# Editing a minibinder against the capsule synthesis protein CapA

The target is a capsule synthesis protein CapA domain-containing protein from Actinomycetota, and the sequence used may represent one domain of it. The site is built mostly from loops, with hydrophobic side chains and accessible backbone bordered by charged residues. No experiment lies behind what follows: the structures and every judgment of binding are computed.

Target sequence: MRTPRVAIVVLSLALAACSGNPGPSPTPAPAPASASPSSAPPTPASEITLAFAGDVHFIDRTRPLLDNPETAFGAYTPQLQAADFAMVNLETAVTERGEKAPKNFHFRAPPSAYAAVKAAGVDLVSIANNHALDYGQVGLLDTLDFAKAANMPVVGAGHNVAEAYEPYVTTVKGVRLAVVALSQVWELAGQWKATATRPGIAMAFDKELSVAAVKKARTLADVVVVYVHWGTEDTYCPNKEQRDLARVLSGAGAHIVLGTHAHMPQGDGFVGQTYVHYGLGNFLWARSGSKDTGLLTVTVKRDGQVAGRNFVVGVVSETGQPVPISGAALAATQQRLEQAAKCSGLSQSPA

Starting minibinder, 88 residues: MEPKFKVTIDGEDVYFTQDTLFEQVEYMFSYLFPDNEELKEVLERLKTEDLSAEEFKNIAFNFIDRHKGELGDDLEFIEFIKASFEEI

Computed backbone of the complex, before any changes:
């Protein structure tokens, strides 16, 4: 078992040194002091709340939602905004250019997609998925450029392999958070993987790069999330590759591992100390198939231990917007989620 | 360059030249068979020989069949071995 070099608390010392104020002048007569507002950084919160949802695209019935970005995500917006951090899978190119990739289905959205994502209270999107290059490299580069222009962070793709695997790092109520996004979907993976010289996405099939990204995230942050596009479409049960990768990511130091791609909610639980949710399902989605959706809220301690989780069950409505449900509809969906839990193979408590 | 192959996997069509199909298979087989001693030779054939869709499929699938014992449970994951190939 490898001992991680994550005992480099040196980064927190550097933060203490970066108060931005040089020591006070040695001699001035001070004005009457109010409380000393900047003498130390704020104490990190003991817990933070992280909200996660699944697949988002803006085609067909969801495309017109972009006419009003402020309301595009609809009824889950208050819960997304209430979380300390929120993330979704942006399963589309954001571009007006490029040629269709050599596959059956192609998704793209205009740059106003980022306005809608931001208005919903989403802080980060994954673009490590099997639709990011639906319009080729120029489409991917536009997706990155429009994200930057909108001040919307993205993770899981880049201008080269180093950028694609780079953890996204932020501070949430004084707790450092890092996110790595990966794809384990074979569709065009050979052409779509980022290389030293080629823009692309971070593939989980490159195990050494994936593990190195998680280990790097552990040196940069107190809480490490890995967000993975994986699994067999239209199934409630994780496949063997999902289960094996979850163990690898847990061994590399991930605190939270989340899945997308199956387009159905899958089960959740623990691999050792790592919280795993195999599949978040669709969220804002126009294609036919399962309408089961929800918003996952994870409460995590500043040391990365998961203290709680709650999946607010919903349905993808006739507009493609996710809507929380109750009553008989909730009972029917919970029955399907119970089936997903039965086949997850996950412990319900950390080891 | 124009696609030469249509590969249908679970009802989904993906279109390849021999070079792009080779790039896909190289990535997949390197992942599935990382320590396999025959792999380099098989990949060289798939890359350098001028192959029909049937010939490409047969070389790739015969390799999988010879070595599927190395995969254990990974076979349930490999939709590629259920694919159909058409020459365009």
């Amino acid at each position: 078992m490898r001992t991680p070099r994550v005992a480099i608390v040196v980064l927190s010392l550097a933060l203490a040194a970066c108060s931005g104020n040089p020591g006070p002048s040695p001699t001035p007569a001070p004005a009457p002091a109010s409380a000393s507002p900047s003498s130390a950084p704020p104490t990190p919160a003991s817990e933070i709340t992280l909200a996660f949802a699944g697949d988002v695209h803006f085609i067909d019935r969801t495309r017109p939602l972009l006419d009003n970005p402020e309301t595009a995500f609809g009824a889950y917006t208050p819960q997304l905004q209430a979380a300390d951090f929120a993330m979704v899978n942006l399963e589309t190119a954001v571009t007006e250019r490029g040629e269709k990739a050599p596959k059956n289905f192609h998704f793209r959205a205009p740059p106003s997609a980022y306005a809608a994502v931001k208005a919903a209270g989403v802080d980060l999107v994954s673009i490590a998925n099997n639709h990011a290059l639906d319009y080729g490299q120029v489409g991917l580069l536009d997706t990155l450029d429009f994200a930057k222009a909108a001040n919307m962070p993205v993770v899981g793709a880049g201008h080269n392999v180093a950028e694609a695997y780079e953890p996204y790092v932020t501070t949430v109520k004084g707790v450092r958070l890092a996110v790595v996004a990966l794809s384990q979907v074979w569709e065009l993976a050979g052409q779509w993987k980022a290389t030293a010289t080629r823009p692309g996405i971070a593939m989980a099939f490159d195990k050494e790069l994936s593990v190195a990204a998680v280990k790097k995230a552990r040196t940069l942050a107190d809480v490490v999330v890995v967000y993975v596009h994986w699994g067999t479409e239209d199934t409630y049960c994780p496949n063997k590759e999902q289960r094996d990768l979850a163990r690898v990511l847990s061994g590399a130091g991930a605190h939270i591992v989340l899945g997308t791609h199956a387009h159905m909610p899958q089960g959740d639980g623990f691999v050792g100390q790592t919280y795993v949710h195999y599949g978040l399902g669709n969220f804002l989605w126009a294609r036919s198939g399962s309408k089961d959706t929800g918003l996952l809220t994870v409460t995590v301690k500043r040391d990365g231990q998961v203290a709680g989780r709650n999946f607010v069950v919903g349905v993808v409505s006739e507009t493609g917007q996710p809507v929380p449900i109750s009553g008989a509809a909730l009972a029917a969906t919970q029955q399907r989620l119970e089936q997903a839990a039965k086949c997850s193979g996950l412990s319900q408590s950390p080891a | 360059m124009e696609p030469k192959f249509k590969v249908t996997i679970d009802g989904e069509d993906v279109y390849f030249t021999q070079d792009t199909l080779f790039e896909q298979v190289e990535y997949m087989f390197s992942y599935l068979f990382p320590d396999n001693e025959e792999l380099k030779e098989v990949l060289e054939r798939l890359k350098t020989e001028d192959l029909s869709a049937e010939e490409f499929k047969n070389i790739a699938f015969n390799f999988i069949d010879r070595h599927k014992g190395e995969l254990g449970d990974d076979l349930e994951f490999i939709e590629f071995i259920k694919a159909s190939f058409e020459e365009i």

The binder meets the site mainly with its second strand and first helix. The strand pairs with the target backbone at Pro102 and Asn104 and lays Val14 and Phe16 on the target's Leu188. The helix covers the target segment from Trp186 to Lys193 and reaches Phe205, while the fourth helix approaches Trp186, Lys240 and Glu241. Residues numbered above 100 always belong to the target, and all edits are in the binder. Each variant is made from the working design, the best one so far.

1. The edits are Asp13 to Ser, Thr20 to Arg, Met28 to Val and Phe77 to Tyr. Asp13 pairs with Asn104, Thr20 rests on Gln191, and Met28 and Phe77 both touch Trp186. The predicted effect is strongly negative. The binder shifts, and although Val28 still reaches Trp186, Tyr77 and the unedited Tyr27 do not. Uncovering the tryptophan probably costs more than a new hydrogen bond from residue 20 to Gln191 returns.

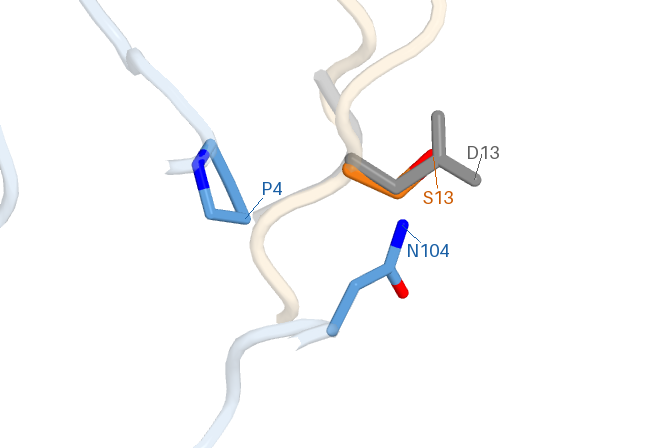
Asp13 to Ser near target Pro4 and Asn104, with the old binder laid onto the new pose, the old side chain gray, the new one orange and target residues blue. Throughout, dashed lines are the polar contacts of just the one model drawn; a bond that most other predictions lack is treated as absent in the text.

2. The only edit is Asp10 to Glu, at a loop position with no lasting hold on the target. This variant is a better predicted binder and becomes the working design. The contacts do not explain why: Glu10 sits near the like-charged Glu233, while Glu12 loses its packing against Phe105 and Glu23 its packing against Gln191.

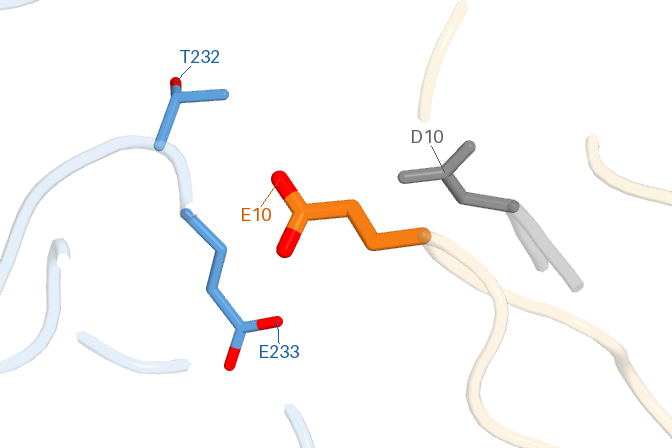
Asp10 to Glu, with target Thr232 and Glu233.

3. Three strand edits, Glu12 to Phe, Asp13 to Phe and Val14 to Lys, accompany Tyr31 to Leu. The old strand residues touch Phe105, Glu187, Asn104 and Leu188, and Tyr31 lies against Trp186 and Phe205 while hydrogen bonding to Glu241. By the model, the variant is far less likely to bind. It cannot be placed reliably on the target, so there are no new contacts to read. Putting a charge against Leu188 and removing the ring at 31 are both plausible causes.

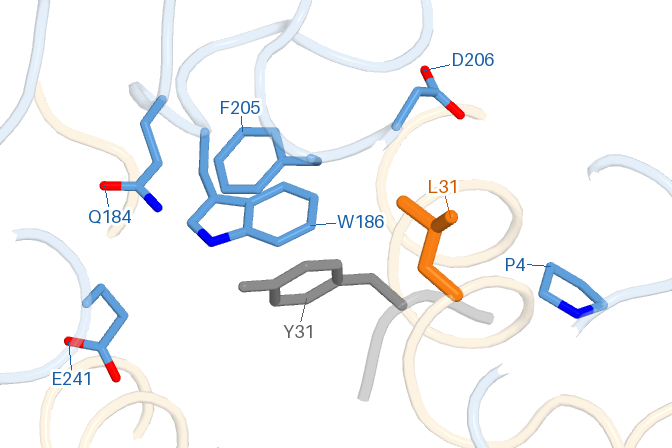
Tyr31 to Leu, with target Pro4, Gln184, Trp186, Phe205, Asp206 and Glu241.

4. Here the edits are Val14 to Leu and Gln24 to Asp. Both old residues touch Leu188, and Gln24 also hydrogen bonds to the backbone of Trp186, Ala189 and Gly190. The predicted effect is positive, and both edits are carried forward. The longer Leu14 reaches Lys103 and Glu187 as well as Leu188, while Asp24 bonds to the backbone of Gly190 and Gln191 and to the Gln191 side chain. Fuller packing, the rearranged hydrogen bonds or both could be responsible.

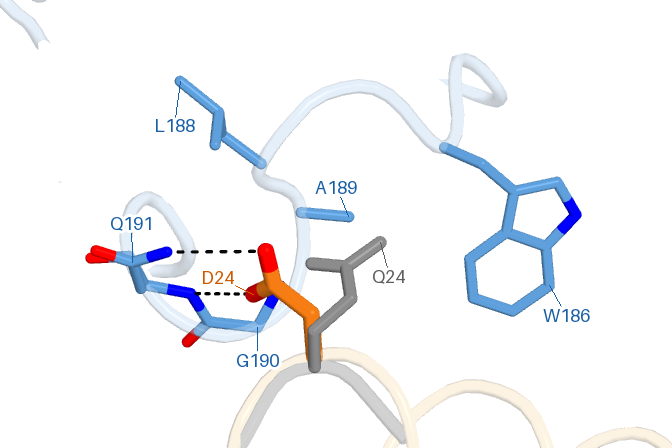
Gln24 to Asp, with target Trp186, Leu188, Ala189, Gly190 and Gln191.

5. This variant combines Asp13 to Ile, Tyr31 to Phe, Asp74 to Glu and Glu76 to Arg. Asp13 pairs with Asn104, Tyr31 sits on Trp186 and Phe205, Asp74 touches Lys240, and Glu76 has no regular partner. It is a poorer predicted binder. Ile13 and Phe31 keep the old contacts and Arg76 forms a salt bridge with Glu241, but the binder moves, Glu74 lets go of Lys240 and Tyr27 leaves Trp186. The new charge pair seems not to make up for the disturbed packing.

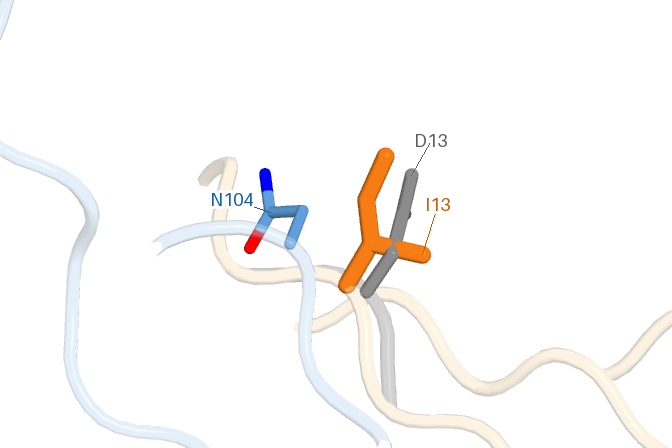
Asp13 to Ile beside target Asn104.

6. Next come Glu12 to Arg, Leu14 to Ile, Phe16 to Glu and Asp74 to Asn. Glu12 lies against the like-charged Glu187, Leu14 and Phe16 share Leu188, and Asp74 touches Lys240. The predicted effect is negative. Arg12 makes salt bridges with Glu187 and Glu233 but also approaches the positive Lys103. Ile14 keeps only Leu188, Glu16 trades that leucine for a hydrogen bond to Gln191, and Asn74 merely grazes the target. Thinner hydrophobic cover around Leu188 may outweigh the polar gains.

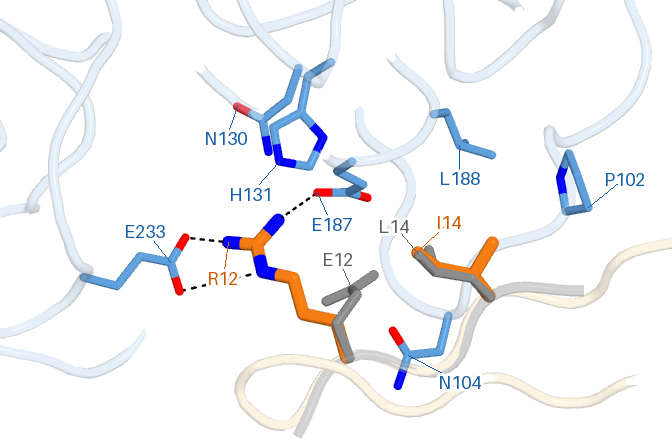
Glu12 to Arg and Leu14 to Ile, with target residues including Asn104, Glu187, Leu188 and Glu233.

7. Lys6 to Arg, at a position out of contact, is joined by three reversions: Glu10 to Asp, Leu14 to Val and Asp24 to Gln. Glu10 brushes Thr232, Leu14 spans Lys103, Glu187 and Leu188, and Asp24 bonds to Gly190 and Gln191. The model finds this variant less likely to bind. Asp10 lies against Glu233, Val14 reaches only Leu188, and Gln24 resumes its original backbone bonds. This is essentially the starting design again, so the result fits the earlier gains being undone.

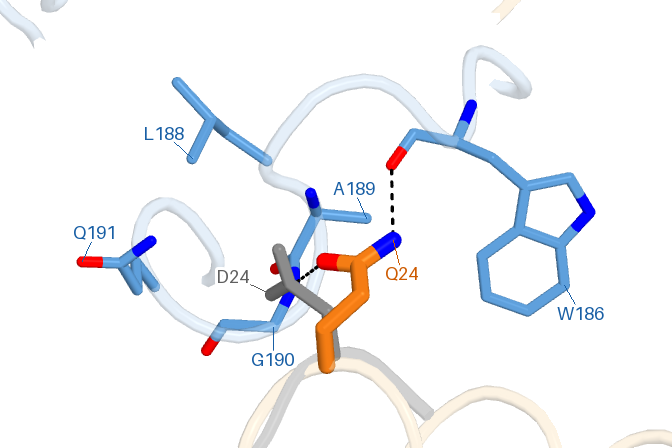
Asp24 to Gln, with target Trp186 and Leu188 through Gln191.

8. Glu12 to Tyr replaces the acid beside Glu187, and Asp24 to Val replaces the one bonded to Gly190 and Gln191. The result is a much poorer predicted binder. Tyr12 finds Phe105 and Val24 touches Leu188, but Leu14 slips off Lys103 and Leu188, and Tyr27 off Trp186. A valine side chain cannot hydrogen bond to the target backbone, which may loosen the surrounding packing, though the bulky tyrosine could also contribute.

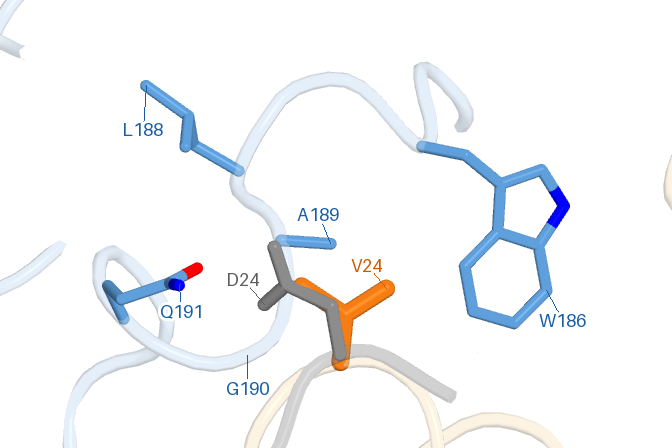
Asp24 to Val, with target Trp186 and Leu188 through Gln191.

9. Two hydrophobic residues grow: Phe16 to Trp on Leu188, and Met28 to Phe on Trp186. The predicted effect is large and negative. Each new ring keeps its predecessor's partner, and Glu12 gains bonds to the backbone of Asn104 and Phe105, yet Tyr27 again loses Trp186. The centre of the interface may have too little room for one or both larger side chains.

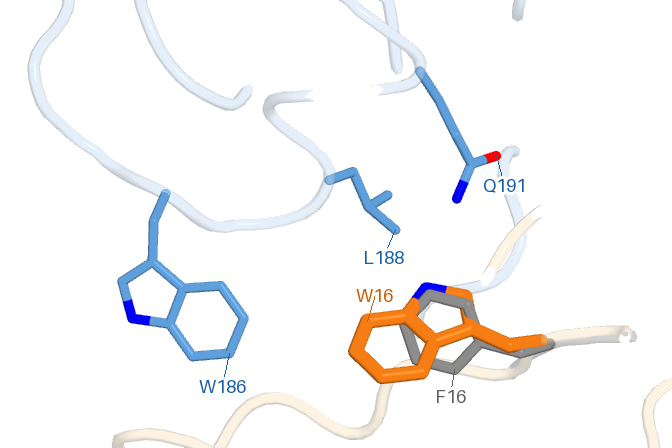
Phe16 to Trp, with target Trp186, Leu188 and Gln191.

10. Four acids become neutral through Glu10 to Asn, Glu12 to Thr, Glu23 to Leu and Asp24 to Thr. Glu10 skims Thr232, Glu12 touches Glu187, Glu23 forms a salt bridge with Arg198, and Asp24 bonds to Gly190 and Gln191. This variant is less likely to bind, by the model. Asn10 gains a hydrogen bond to Glu241 and Leu23 still rests on Gly190 and Gln191, but the salt bridge is gone, Thr24 disengages and Thr12 hardly reaches the target. Losing the helix's polar anchors is a likely explanation.

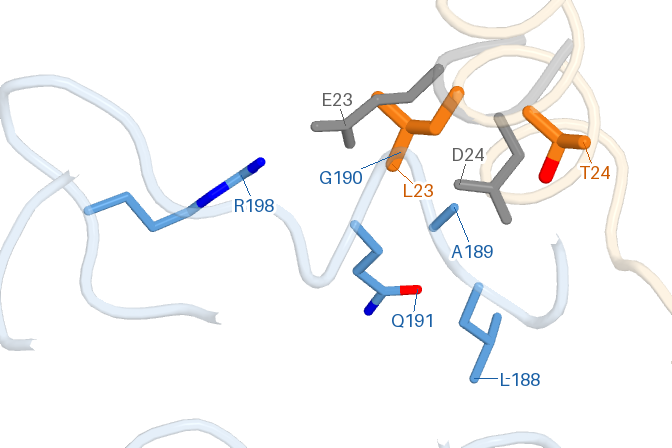
Asp24 to Thr and Glu23 to Leu, with target Leu188 through Gln191 and Arg198.

11. The edits are Glu10 to Asp, Asp24 to Glu, Tyr27 to Phe and Asn62 to Asp. Glu10 is near Thr232, Asp24 holds Gly190 and Gln191, and Asn62 is off the interface. Tyr27 nestles among Trp186, Ala189, Gly190, Lys193, Met203 and Phe205 and hydrogen bonds to Asp206. The predicted effect is roughly neutral, and the working design stays. Phe27 loses only Asp206, Glu24 keeps the old bonds and adds the Ala189 backbone, and Asp10 touches Glu233. The ring at 27 may matter more than its hydroxyl, although gains elsewhere could mask a loss.

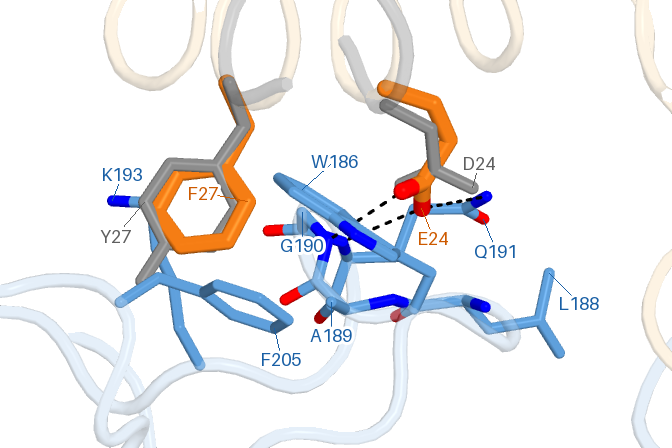
Tyr27 to Phe and Asp24 to Glu, with target Trp186, Leu188 through Gln191, Lys193 and Phe205.

12. This variant carries Glu10 to Gly, Tyr15 to Ile, Tyr31 to Phe and Glu76 to Arg. Tyr15 pairs with the Pro102 backbone and leans on Pro102 and Lys103, Tyr31 lies on Trp186 and Phe205, and the two glutamates make little or no contact. It is a far poorer predicted binder. Ile15 keeps Pro102 but loses Lys103, Phe31 keeps its partners, and Arg76 touches Glu241. Elsewhere Leu14 leaves Leu188 and Tyr27 leaves Trp186, suggesting that these edits together unsettle the central packing.

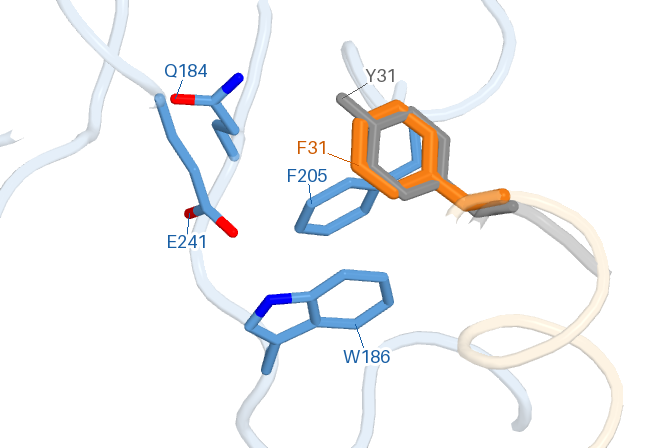
Tyr31 to Phe, with target Gln184, Trp186, Phe205 and Glu241.

13. Glu12 to Gln, Asp19 to Glu, Asp24 to Gln and Leu32 to Phe are made together. Glu12 sits against Glu187 and Asp24 bonds to Gly190 and Gln191, while Asp19 and Leu32, on the first helix, have no consistent target partner. By the model this variant is more likely to bind, and it becomes the working design. Gln12 keeps Glu187 without the charge repulsion, Gln24 regains its backbone bonds, and Glu19 stays free. Phe32 now touches Trp186, as does Glu10, although Asp13 parts from Asn104. Better enclosure of the tryptophan and relief of the repulsion are plausible reasons, but neither is isolated.

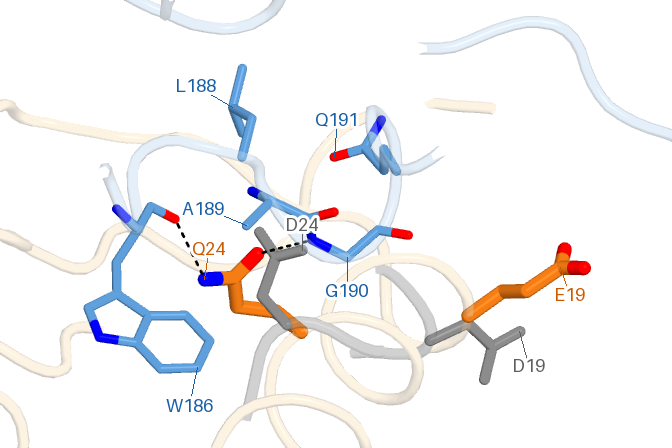
Asp24 to Gln and Asp19 to Glu, with target Trp186 and Leu188 through Gln191.

14. Glu23 to Asp shortens the salt-bridge partner of Arg198, and Tyr31 to Ala trims a residue that touches Trp186 and Phe205 and once more hydrogen bonds to Glu241. The predicted effect is strongly negative. Asp23 loses the bridge, Ala31 only grazes Phe205, and Glu10 swings from Trp186 toward Thr232 and Glu233. Both new side chains appear too short to do the old jobs.

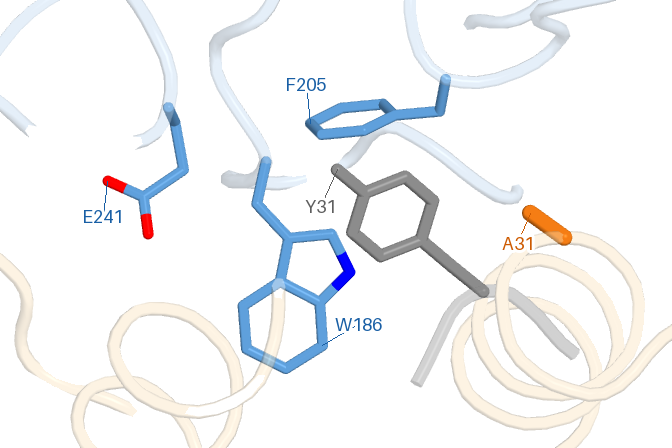
Tyr31 to Ala, with target Trp186, Phe205 and Glu241.

15. Tyr31 to Phe is made alone, keeping the ring that sits on Trp186 and Phe205 and removing the hydroxyl that bonds to Glu241. The model rates the variant far less likely to bind. The binder repositions, Phe31 ends up against Gln191 and Arg198, and Glu10 loses its bonds to the Trp186 and Glu187 backbone. The hydroxyl probably helps set the binder's position. The Glu241 bond may not be the whole reason, since variants 5 and 12 also carry Phe31 and fall below a working design that lacks that bond.

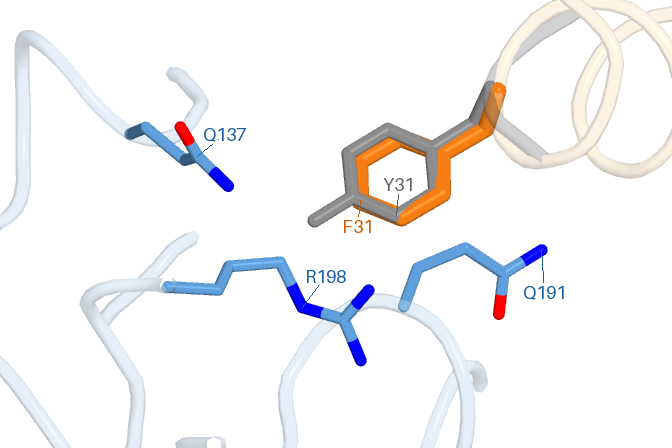
Tyr31 to Phe, with the old binder laid onto the new pose, near target Gln137, Gln191 and Arg198.

16. The strand receives Leu14 to Met and Phe16 to Leu. Both old residues lie on Leu188, and Leu14 also touches Glu187. The variant is a much poorer predicted binder. Met14 keeps both partners, but Leu16 scarcely reaches Leu188 and Glu10 comes away from Val185 and Trp186. Weaker central packing is the likely cause, and new peripheral contacts, Asp13 with Asn104 and Asp74 with Lys240, do not compensate.

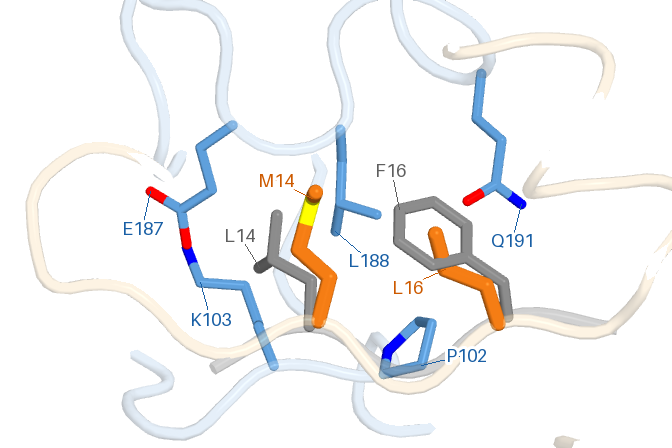
Leu14 to Met and Phe16 to Leu, with target Pro102, Lys103, Glu187, Leu188 and Gln191.

The best design overall is variant 13, a far better predicted binder than the start, with a confidently modelled interface. It carries Asp10 to Glu, Glu12 to Gln, Val14 to Leu, Asp19 to Glu and Leu32 to Phe, with position 24 back at its original Gln.

Final sequence: MEPKFKVTIEGQDLYFTQETLFEQVEYMFSYFFPDNEELKEVLERLKTEDLSAEEFKNIAFNFIDRHKGELGDDLEFIEFIKASFEEI

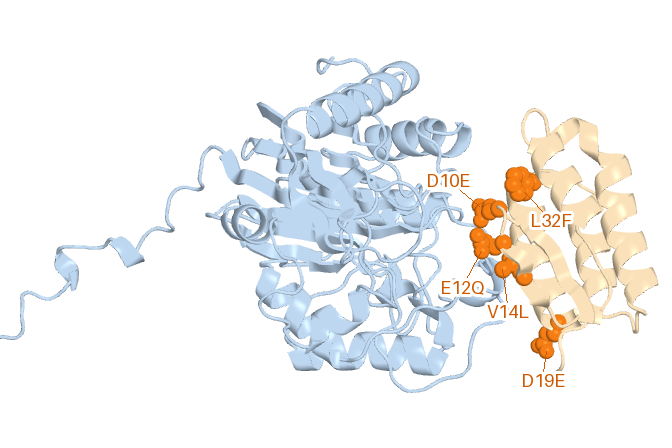
The whole final complex, with the target pale blue, the binder pale orange and side chains that differ from the start as orange spheres.

The predictions favor a binder that closely covers the target's Trp186 and Leu188. Around Trp186 that means aromatic rings at binder positions 27, 31, 32 and 77, with a flexible Met at 28. Every variant that pulls Tyr27 off this tryptophan is a poorer predicted binder. Position 31 calls for Tyr specifically, whereas Phe seems tolerable at 27. Around Leu188 the favored pair is Leu14 and Phe16, with Tyr15 between them holding the target backbone at Pro102.

Among the polar positions, the predictions favor Glu at 10, a Glu at 23 long enough to reach Arg198, and a side chain at 24 that can hydrogen bond to the backbone around Gly190, as Gln, Asp and Glu all do. A neutral Gln at 12 appears to suit the neighbouring Glu187. The clearest thing to avoid is losing the Tyr31 hydroxyl. On the weaker evidence of combined edits, the predictions also disfavor Val or Thr at 24, resizing 16 or 28, placing a charge against Leu188, and gaining salt bridges at the rim at the expense of central packing.